Designing a minibinder against a Xanthomonas NlpC/P60 protein

A tryptophan, the bulkiest of the amino acids, sits in a helix at the site considered here, among strands and loops. The target is an NlpC/P60 domain-containing protein from an unclassified Xanthomonas, possibly just one domain of it.

Target sequence: MTALVAAARAYLQVPFRHRGRSRRGLDCAGLLVLACRDIGRPIPDQRHYGREPFNDGLVEAGSRAFGPPVAVGQVPAEFLQAGDVLLLRFDINPHHVAIVADHPLGGLSIIHANADATQRGLVVEQRLDALWLSRVTHVFRIT

Starting binder, 65 residues: MTKKEIYKSFLENFAYNQAALGKDEITDEDFKIMFSQTFGSSKNAKKLFEEKKEELKKLLKKYKQ

Here is the predicted structure of the unmutated complex.
Amino acid sequence: MTALVAAARAYLQVPFRHRGRSRRGLDCAGLLVLACRDIGRPIPDQRHYGREPFNDGLVEAGSRAFGPPVAVGQVPAEFLQAGDVLLLRFDINPHHVAIVADHPLGGLSIIHANADATQRGLVVEQRLDALWLSRVTHVFRIT
Amino acid sequence: MTKKEIYKSFLENFAYNQAALGKDEITDEDFKIMFSQTFGSSKNAKKLFEEKKEELKKLLKKYKQ
Repeated sequence: MTALVAAARAYLQVPFRHRGRSRRGLDCAGLLVLACRDIGRPIPDQRHYGREPFNDGLVEAGSRAFGPPVAVGQVPAEFLQAGDVLLLRFDINPHHVAIVADHPLGGLSIIHANADATQRGLVVEQRLDALWLSRVTHVFRIT
Repeated sequence: MTKKEIYKSFLENFAYNQAALGKDEITDEDFKIMFSQTFGSSKNAKKLFEEKKEELKKLLKKYKQ
């Protein structure tokens, strides 16, 4: 279990809030920013996202925080490790971030804050199943 | 994973997360939110919830122990 995973789990059930950076609400990037801060490894926090398609912006931010991705494109589950940071897409462009963990019920999970069309959601932990694995576009590994 | 396996995984994850919240019951509202987070739409969420409500109650009880 990595320190990042433990820190992320402390935010389970926190409500989603676009550009949120507190226990009152946070978004997918906010979860990562807060978890990294809590383990003494702060990363740059850019709150000016969401105005344009973010392929290069989100990838650049991740690269600045963690160095170049260890994988681009889809990977088998066996490639991933607890503590990996994933960029995910729901359509063409990546616009979501998640943290890989060891699922309490076995296998791998992701911890993330995602929202539906009404901007409602919570920080949750879900199995890294075939659906979520199919959404991965980039893998960052913290050394 | 098949579609059936993905739905089964979702039901387990939902019950797990509700247990972590300390909930004693499950609601259509909470189910719909997590369903939308997972699948991008709440379409069919209510039907699935009503269909699996008793299974979810059993899973919730199991994960709270």

Every structure and every shift in binding described here is computed by a model, and none is measured. Each design changes the template, the best binder so far. The first template is the starting binder, which the model cannot place reliably on the target.

1. What does Y16F do in the binder's first helix? Result: the design is less likely to bind, by the model. The change removes the tyrosine's hydroxyl and keeps its ring. Neither version has a reliable placement, so contacts cannot explain the difference.

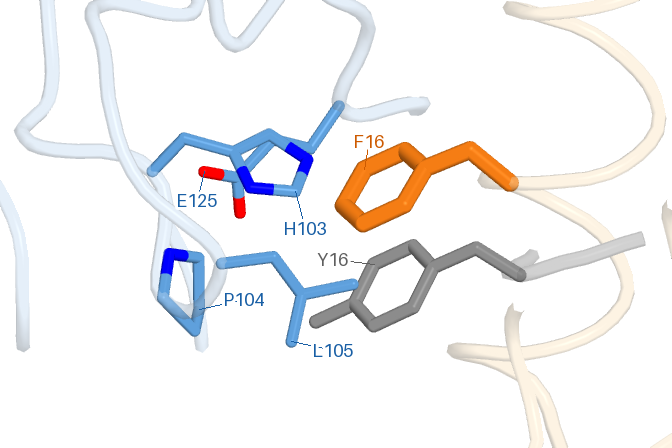
Y16F near the target's His103, Pro104 and Leu105, with the old side chain gray, the new one orange and target residues blue. The close-ups each come from a single predicted structure, whose polar contacts are dashed; the text counts only contacts that most of the models share.

2. How does Q37M, in the second helix, fare? Result: the model rates binding more likely, and this becomes the template. The binder now has a defined position, with Met37 lying against the target's Asn114, Ala115 and Val124 and its backbone hydrogen-bonding to Asn114. A flexible, nonpolar side chain probably suits this partly greasy patch better than glutamine's amide.

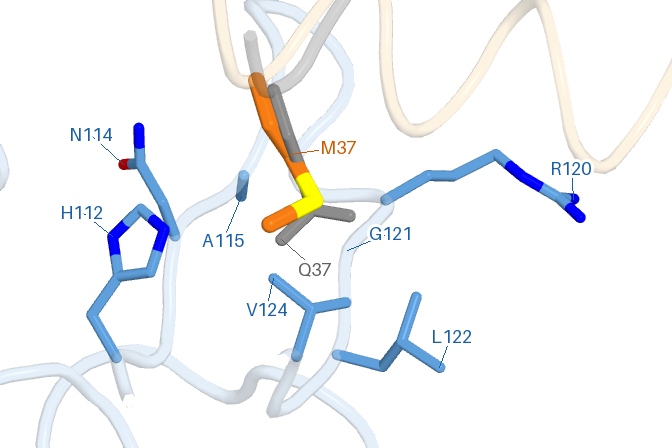
Q37M with the target's Asn114, Ala115 and Val124.

3. What follows from T38G, one position along? Result: predicted binding becomes far less likely. The binder's Thr38 rests on the target's Trp132 and hydrogen-bonds to Gln126 and, through its backbone, to Arg135. With glycine, no dependable placement remains. Losing the side chain probably costs packing and loosens the helix too.

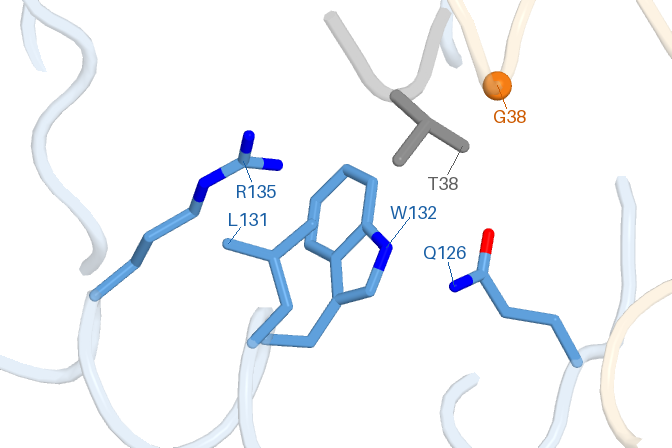
T38G with the target's Gln126, Trp132 and Arg135.

4. What about L21F, in the first helix? Result: this design is more likely to bind, by the model, and is carried forward. Leu21 only grazes the target's Gln13, whereas Phe21 lies against Leu12, Gln13, Leu122 and Val124. The ring seems to reach nonpolar surface that leucine misses. The binder's Ile33 also picks up the target's Arg120.

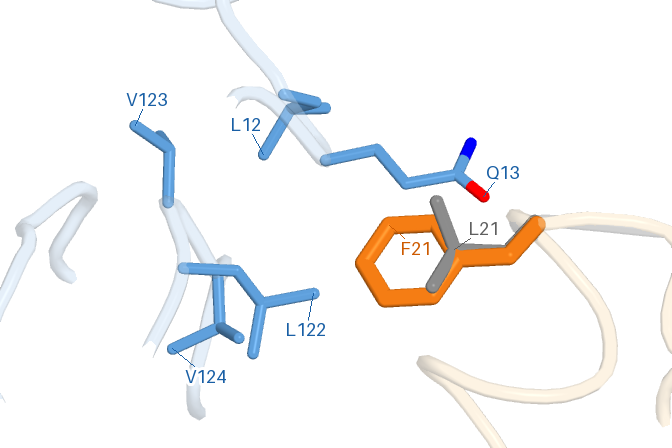
L21F with the target's Leu12, Gln13, Leu122 and Val124.

5. How does the second helix take F39Y? Result: the model finds binding less likely. Both rings meet the target's Leu131, but the binder's Phe21 loses contact with the target's Val124. The added hydroxyl gains no hydrogen bond to the target and may nudge the binder out of place.

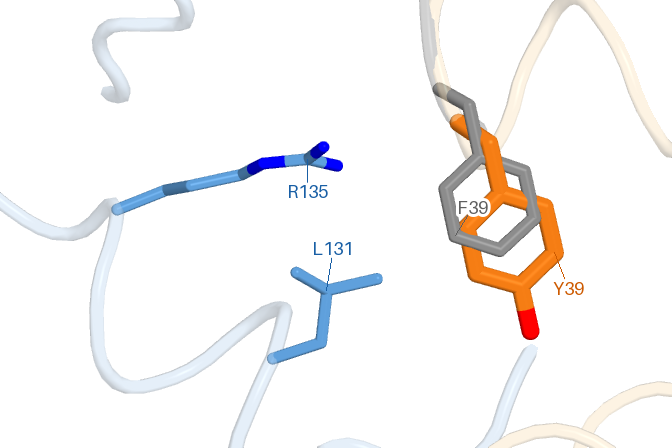
F39Y with the target's Leu131 and Arg135.

6. What happens with F21K+I33F, one change in each helix? Result: the computed chance of binding drops steeply. The model can no longer position the binder, so neither Phe21's nonpolar contacts nor Ile33's contact with the target's Arg120 has a clear replacement. Charged lysine may suit the target's leucines poorly, but the two changes are not separated here.

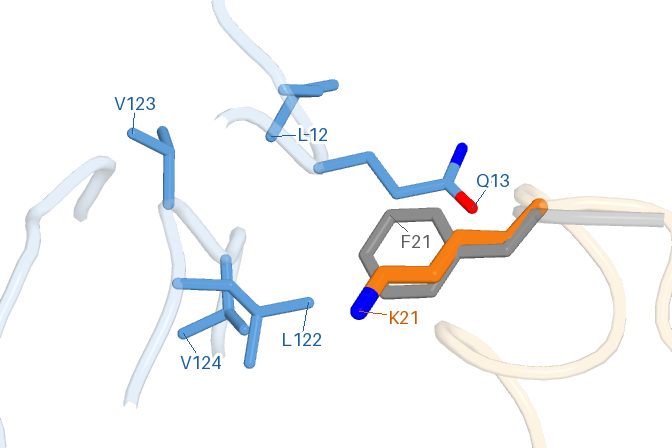
F21K with the target's Leu12, Gln13, Leu122 and Val124.

7. Where does Y16F+F21L+F39K lead? Result: to a design far less likely to bind, by the model. In the template, Tyr16 lies on the target's His103 and Leu105, Phe21 on the patch around Leu122, and Phe39 on Leu131. Altering all three rings leaves the placement uncertain, and no single change can take the blame.

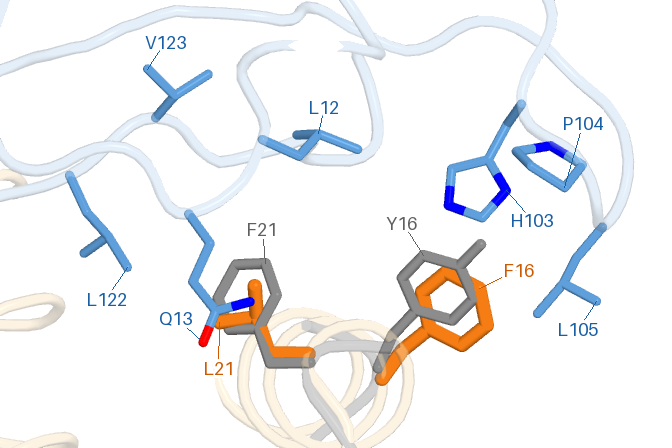
Y16F+F21L with the target's Leu12, His103, Leu105 and Leu122.

8. And F21N+K23R, which extends into the loop after the first helix? Result: binding is predicted to be much less likely, and no trustworthy placement emerges. Lys23 only brushes the target's Gln13, and arginine keeps its charge. Trading Phe21's ring for a small polar amide is thus the likelier cause, though that is an inference.

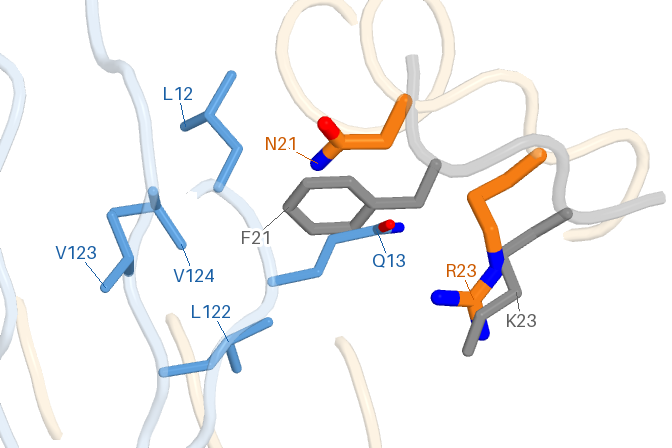
F21N+K23R with the target's Leu12, Gln13, Leu122 and Val124.

9. What does the model make of F21H+K23L+F39L? Result: it judges the design far less likely to bind. His21 keeps the target's Leu12 and Gln13, even hydrogen-bonding to the latter, but loses Leu122 and Val124. Leu23, like the lysine, skims Gln13, and Leu39 makes only glancing contact with Leu131 and Arg135. The binder's Met1 gains the target's Leu131, while its Met37 loses Leu122. The new contacts apparently cannot repay the lost nonpolar packing.

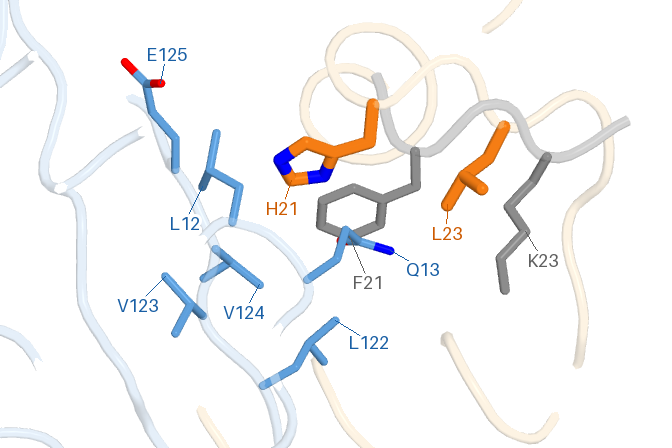
F21H+K23L with the target's Leu12, Gln13, Leu122 and Val124.

10. How about F21W+I33E+F39D? Result: the likelihood of binding falls sharply in the model, which finds no reliable placement. Glu33 might in principle pair with the target's Arg120, but Asp39 brings charge to where a ring met the target's Leu131, and Trp21 adds bulk. Their separate effects are unknown.

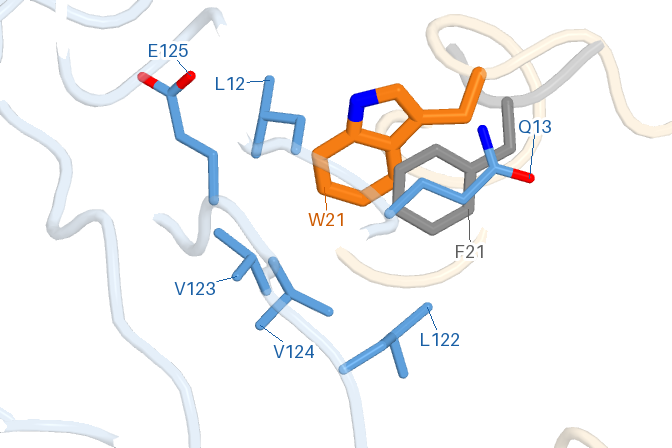
F21W with the target's Leu12, Gln13, Leu122 and Val124.

11. What does I33F do alone? Result: by the model, it makes binding far less likely. Phe33 keeps isoleucine's contact with the target's Arg120 and adds Gly121 and Leu122. However, the binder's Ser36 loses the target's Asp116, and its Met37 loses Leu122 and Val124. In this template, the ring seems to gain its contacts at its neighbours' expense.

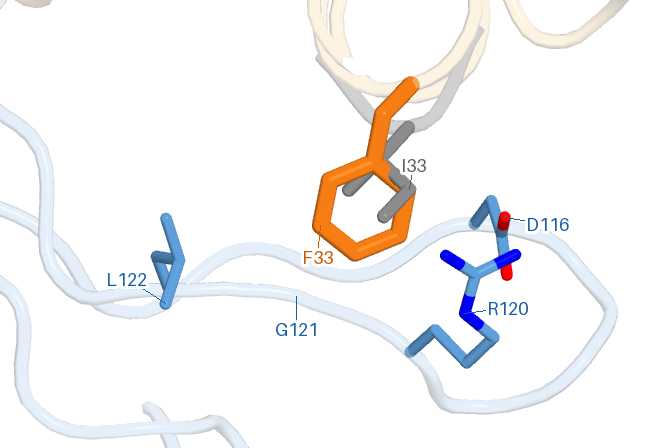
I33F with the target's Asp116, Arg120, Gly121 and Leu122.

12. What comes of F39V? Result: a design much less likely to bind, according to the model. Phe39 lies on the target's Leu131, but with valine the whole placement is in doubt. Valine is nonpolar too, yet it is short and favors helices less. Taken with Tyr39, this suggests that both reach and a plain ring matter.

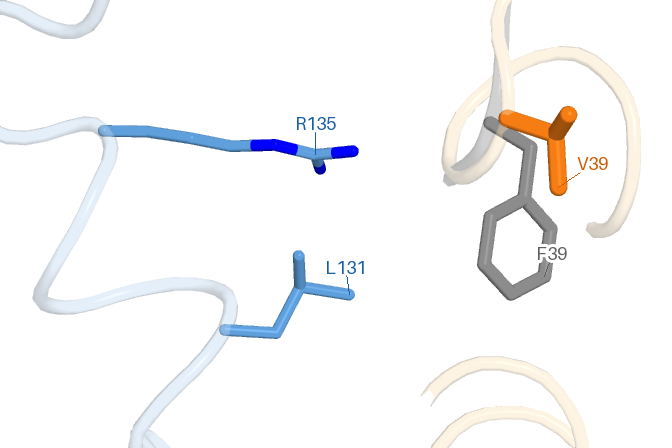
F39V with the target's Leu131 and Arg135.

13. What happens when I6E+S9T+I33F changes both helices? Result: this design is far more likely to bind, by the model, and becomes the template. Glu6 settles against the target's Leu131, which Ile6 only brushed. Thr9 leans on Asp129 where Ser9 hydrogen-bonded to it, and Phe33 meets Gly121 and Leu122 instead of Arg120. The binder's Met1 gains the target's Leu131, and its Asn13 leaves Gln126 to touch and hydrogen-bond with Asp129. The binder's Asn17 loses a hydrogen bond to the target's Glu125 backbone, and its Phe21 leaves Gln13. Since I33F alone lowers predicted binding, the gain needs one or both other changes, perhaps because they reseat the first helix.

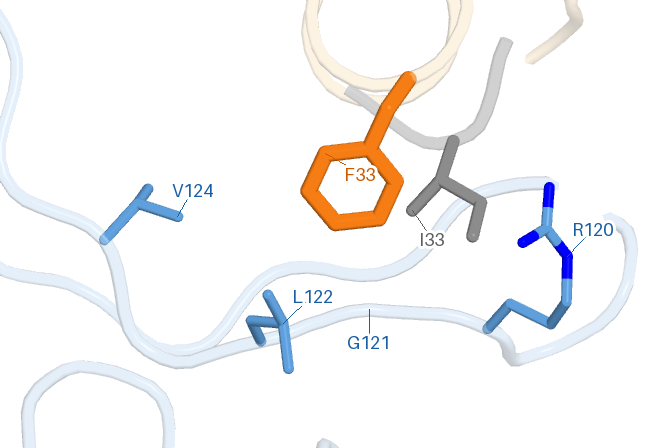
I33F with the target's Arg120, Gly121 and Leu122.

14. How does E6M+L11V, both in the first helix, compare? Result: the model considers binding more likely, and both changes are kept. Met6 contacts the target's Leu131 as Glu6 does, while position 11 has no consistent target contact with either residue. Methionine is plausibly a better neighbour for leucine than a charged side chain, but Val11 could contribute indirectly.

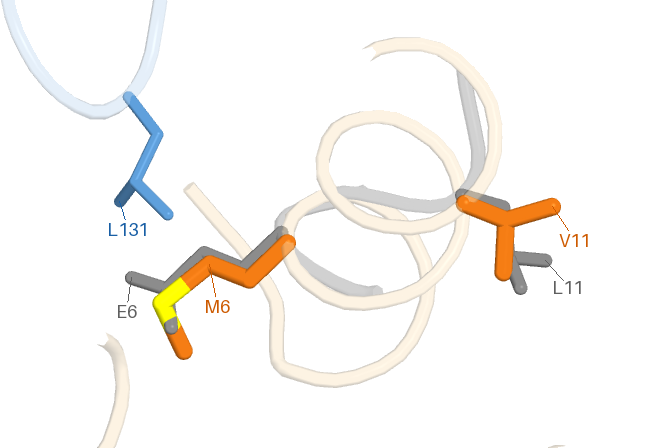
E6M+L11V with the target's Leu131.

15. What is the effect of A20L, late in the first helix? Result: modelled binding becomes far less likely. The binder's Ala20 sits against the target's loop at Pro104 and Leu105, and with leucine the model cannot settle on a placement. The space probably fits a methyl group and little more.

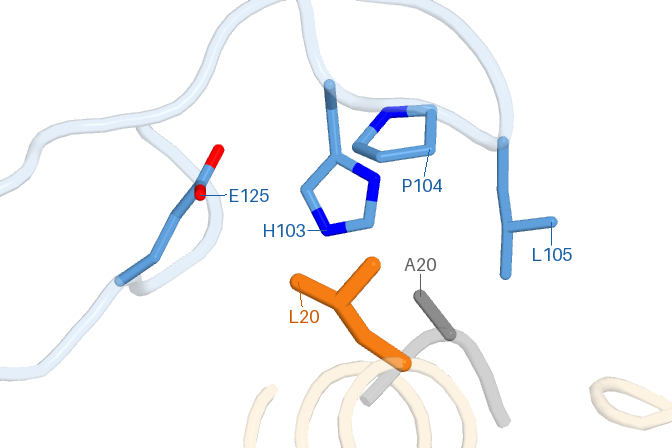
A20L with the target's His103, Pro104 and Leu105.

16. What does G40H do in the loop after the second helix? Result: the design is about as likely to bind, by the model, so the template stays. Gly40 makes a backbone-to-backbone hydrogen bond with the target's Ala117. His40 instead bonds to the Ala115 backbone and lies against Phe90 and Asp116. The binder's Phe33 gains the target's Arg120, its Met37 gains Asp116 and Leu122, and its Met34 loses Val124. Gains and losses appear to cancel.

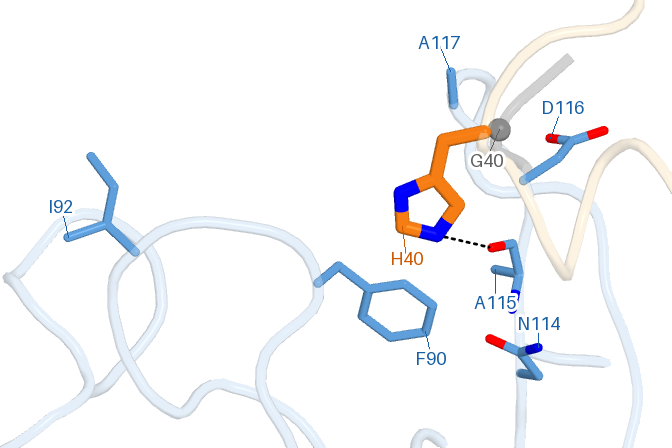
G40H with the target's Phe90, Ala115, Asp116 and Ala117.

The best overall is design 14, which carries I6M+S9T+L11V+L21F+I33F+Q37M. By the model, it is far more likely to bind than the starting binder, and its interface is predicted with confidence.

Final binder: MTKKEMYKTFVENFAYNQAAFGKDEITDEDFKFMFSMTFGSSKNAKKLFEEKKEELKKLLKKYKQ

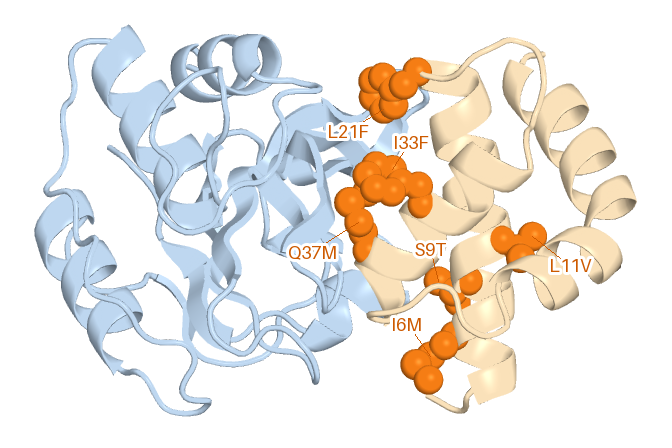
The whole final complex, with the target pale blue, the binder pale orange and side chains that differ from the start as orange spheres.

What, then, does this target want? The predictions favor nonpolar side chains around its Leu131, supplied by the binder's Met1, Met6 and Phe39. Along the first helix, they favor polar partners for a more polar stretch: Thr9 meets the target's Asp129, Asn13 hydrogen-bonds to Asp129 and the Arg127 backbone, and Asn17 to His103 and that same backbone. The binder's Tyr16 offers both a ring and hydrogen bonds to the backbone of the target's Leu105 and Gly106. Position 20 appears to need a small residue and position 21 a phenylalanine, which ends up against the target's His103, Pro104 and Glu125.

In the second helix, the predictions favor flexible, nonpolar Met37 against the target's Asn114 and Ala115, and Thr38 on its Trp132. The binder's Met34 covers the target's Val124, while Phe33, on Gly121 and Leu122, is favored only alongside the first-helix changes. Position 40 accepts glycine or histidine. The model argues against leucine at 20, glycine at 38, tyrosine or valine at 39, and removing the hydroxyl at 16. Polar or charged residues at 21 and 39 also look unfavorable, though they appear only in combination with other changes.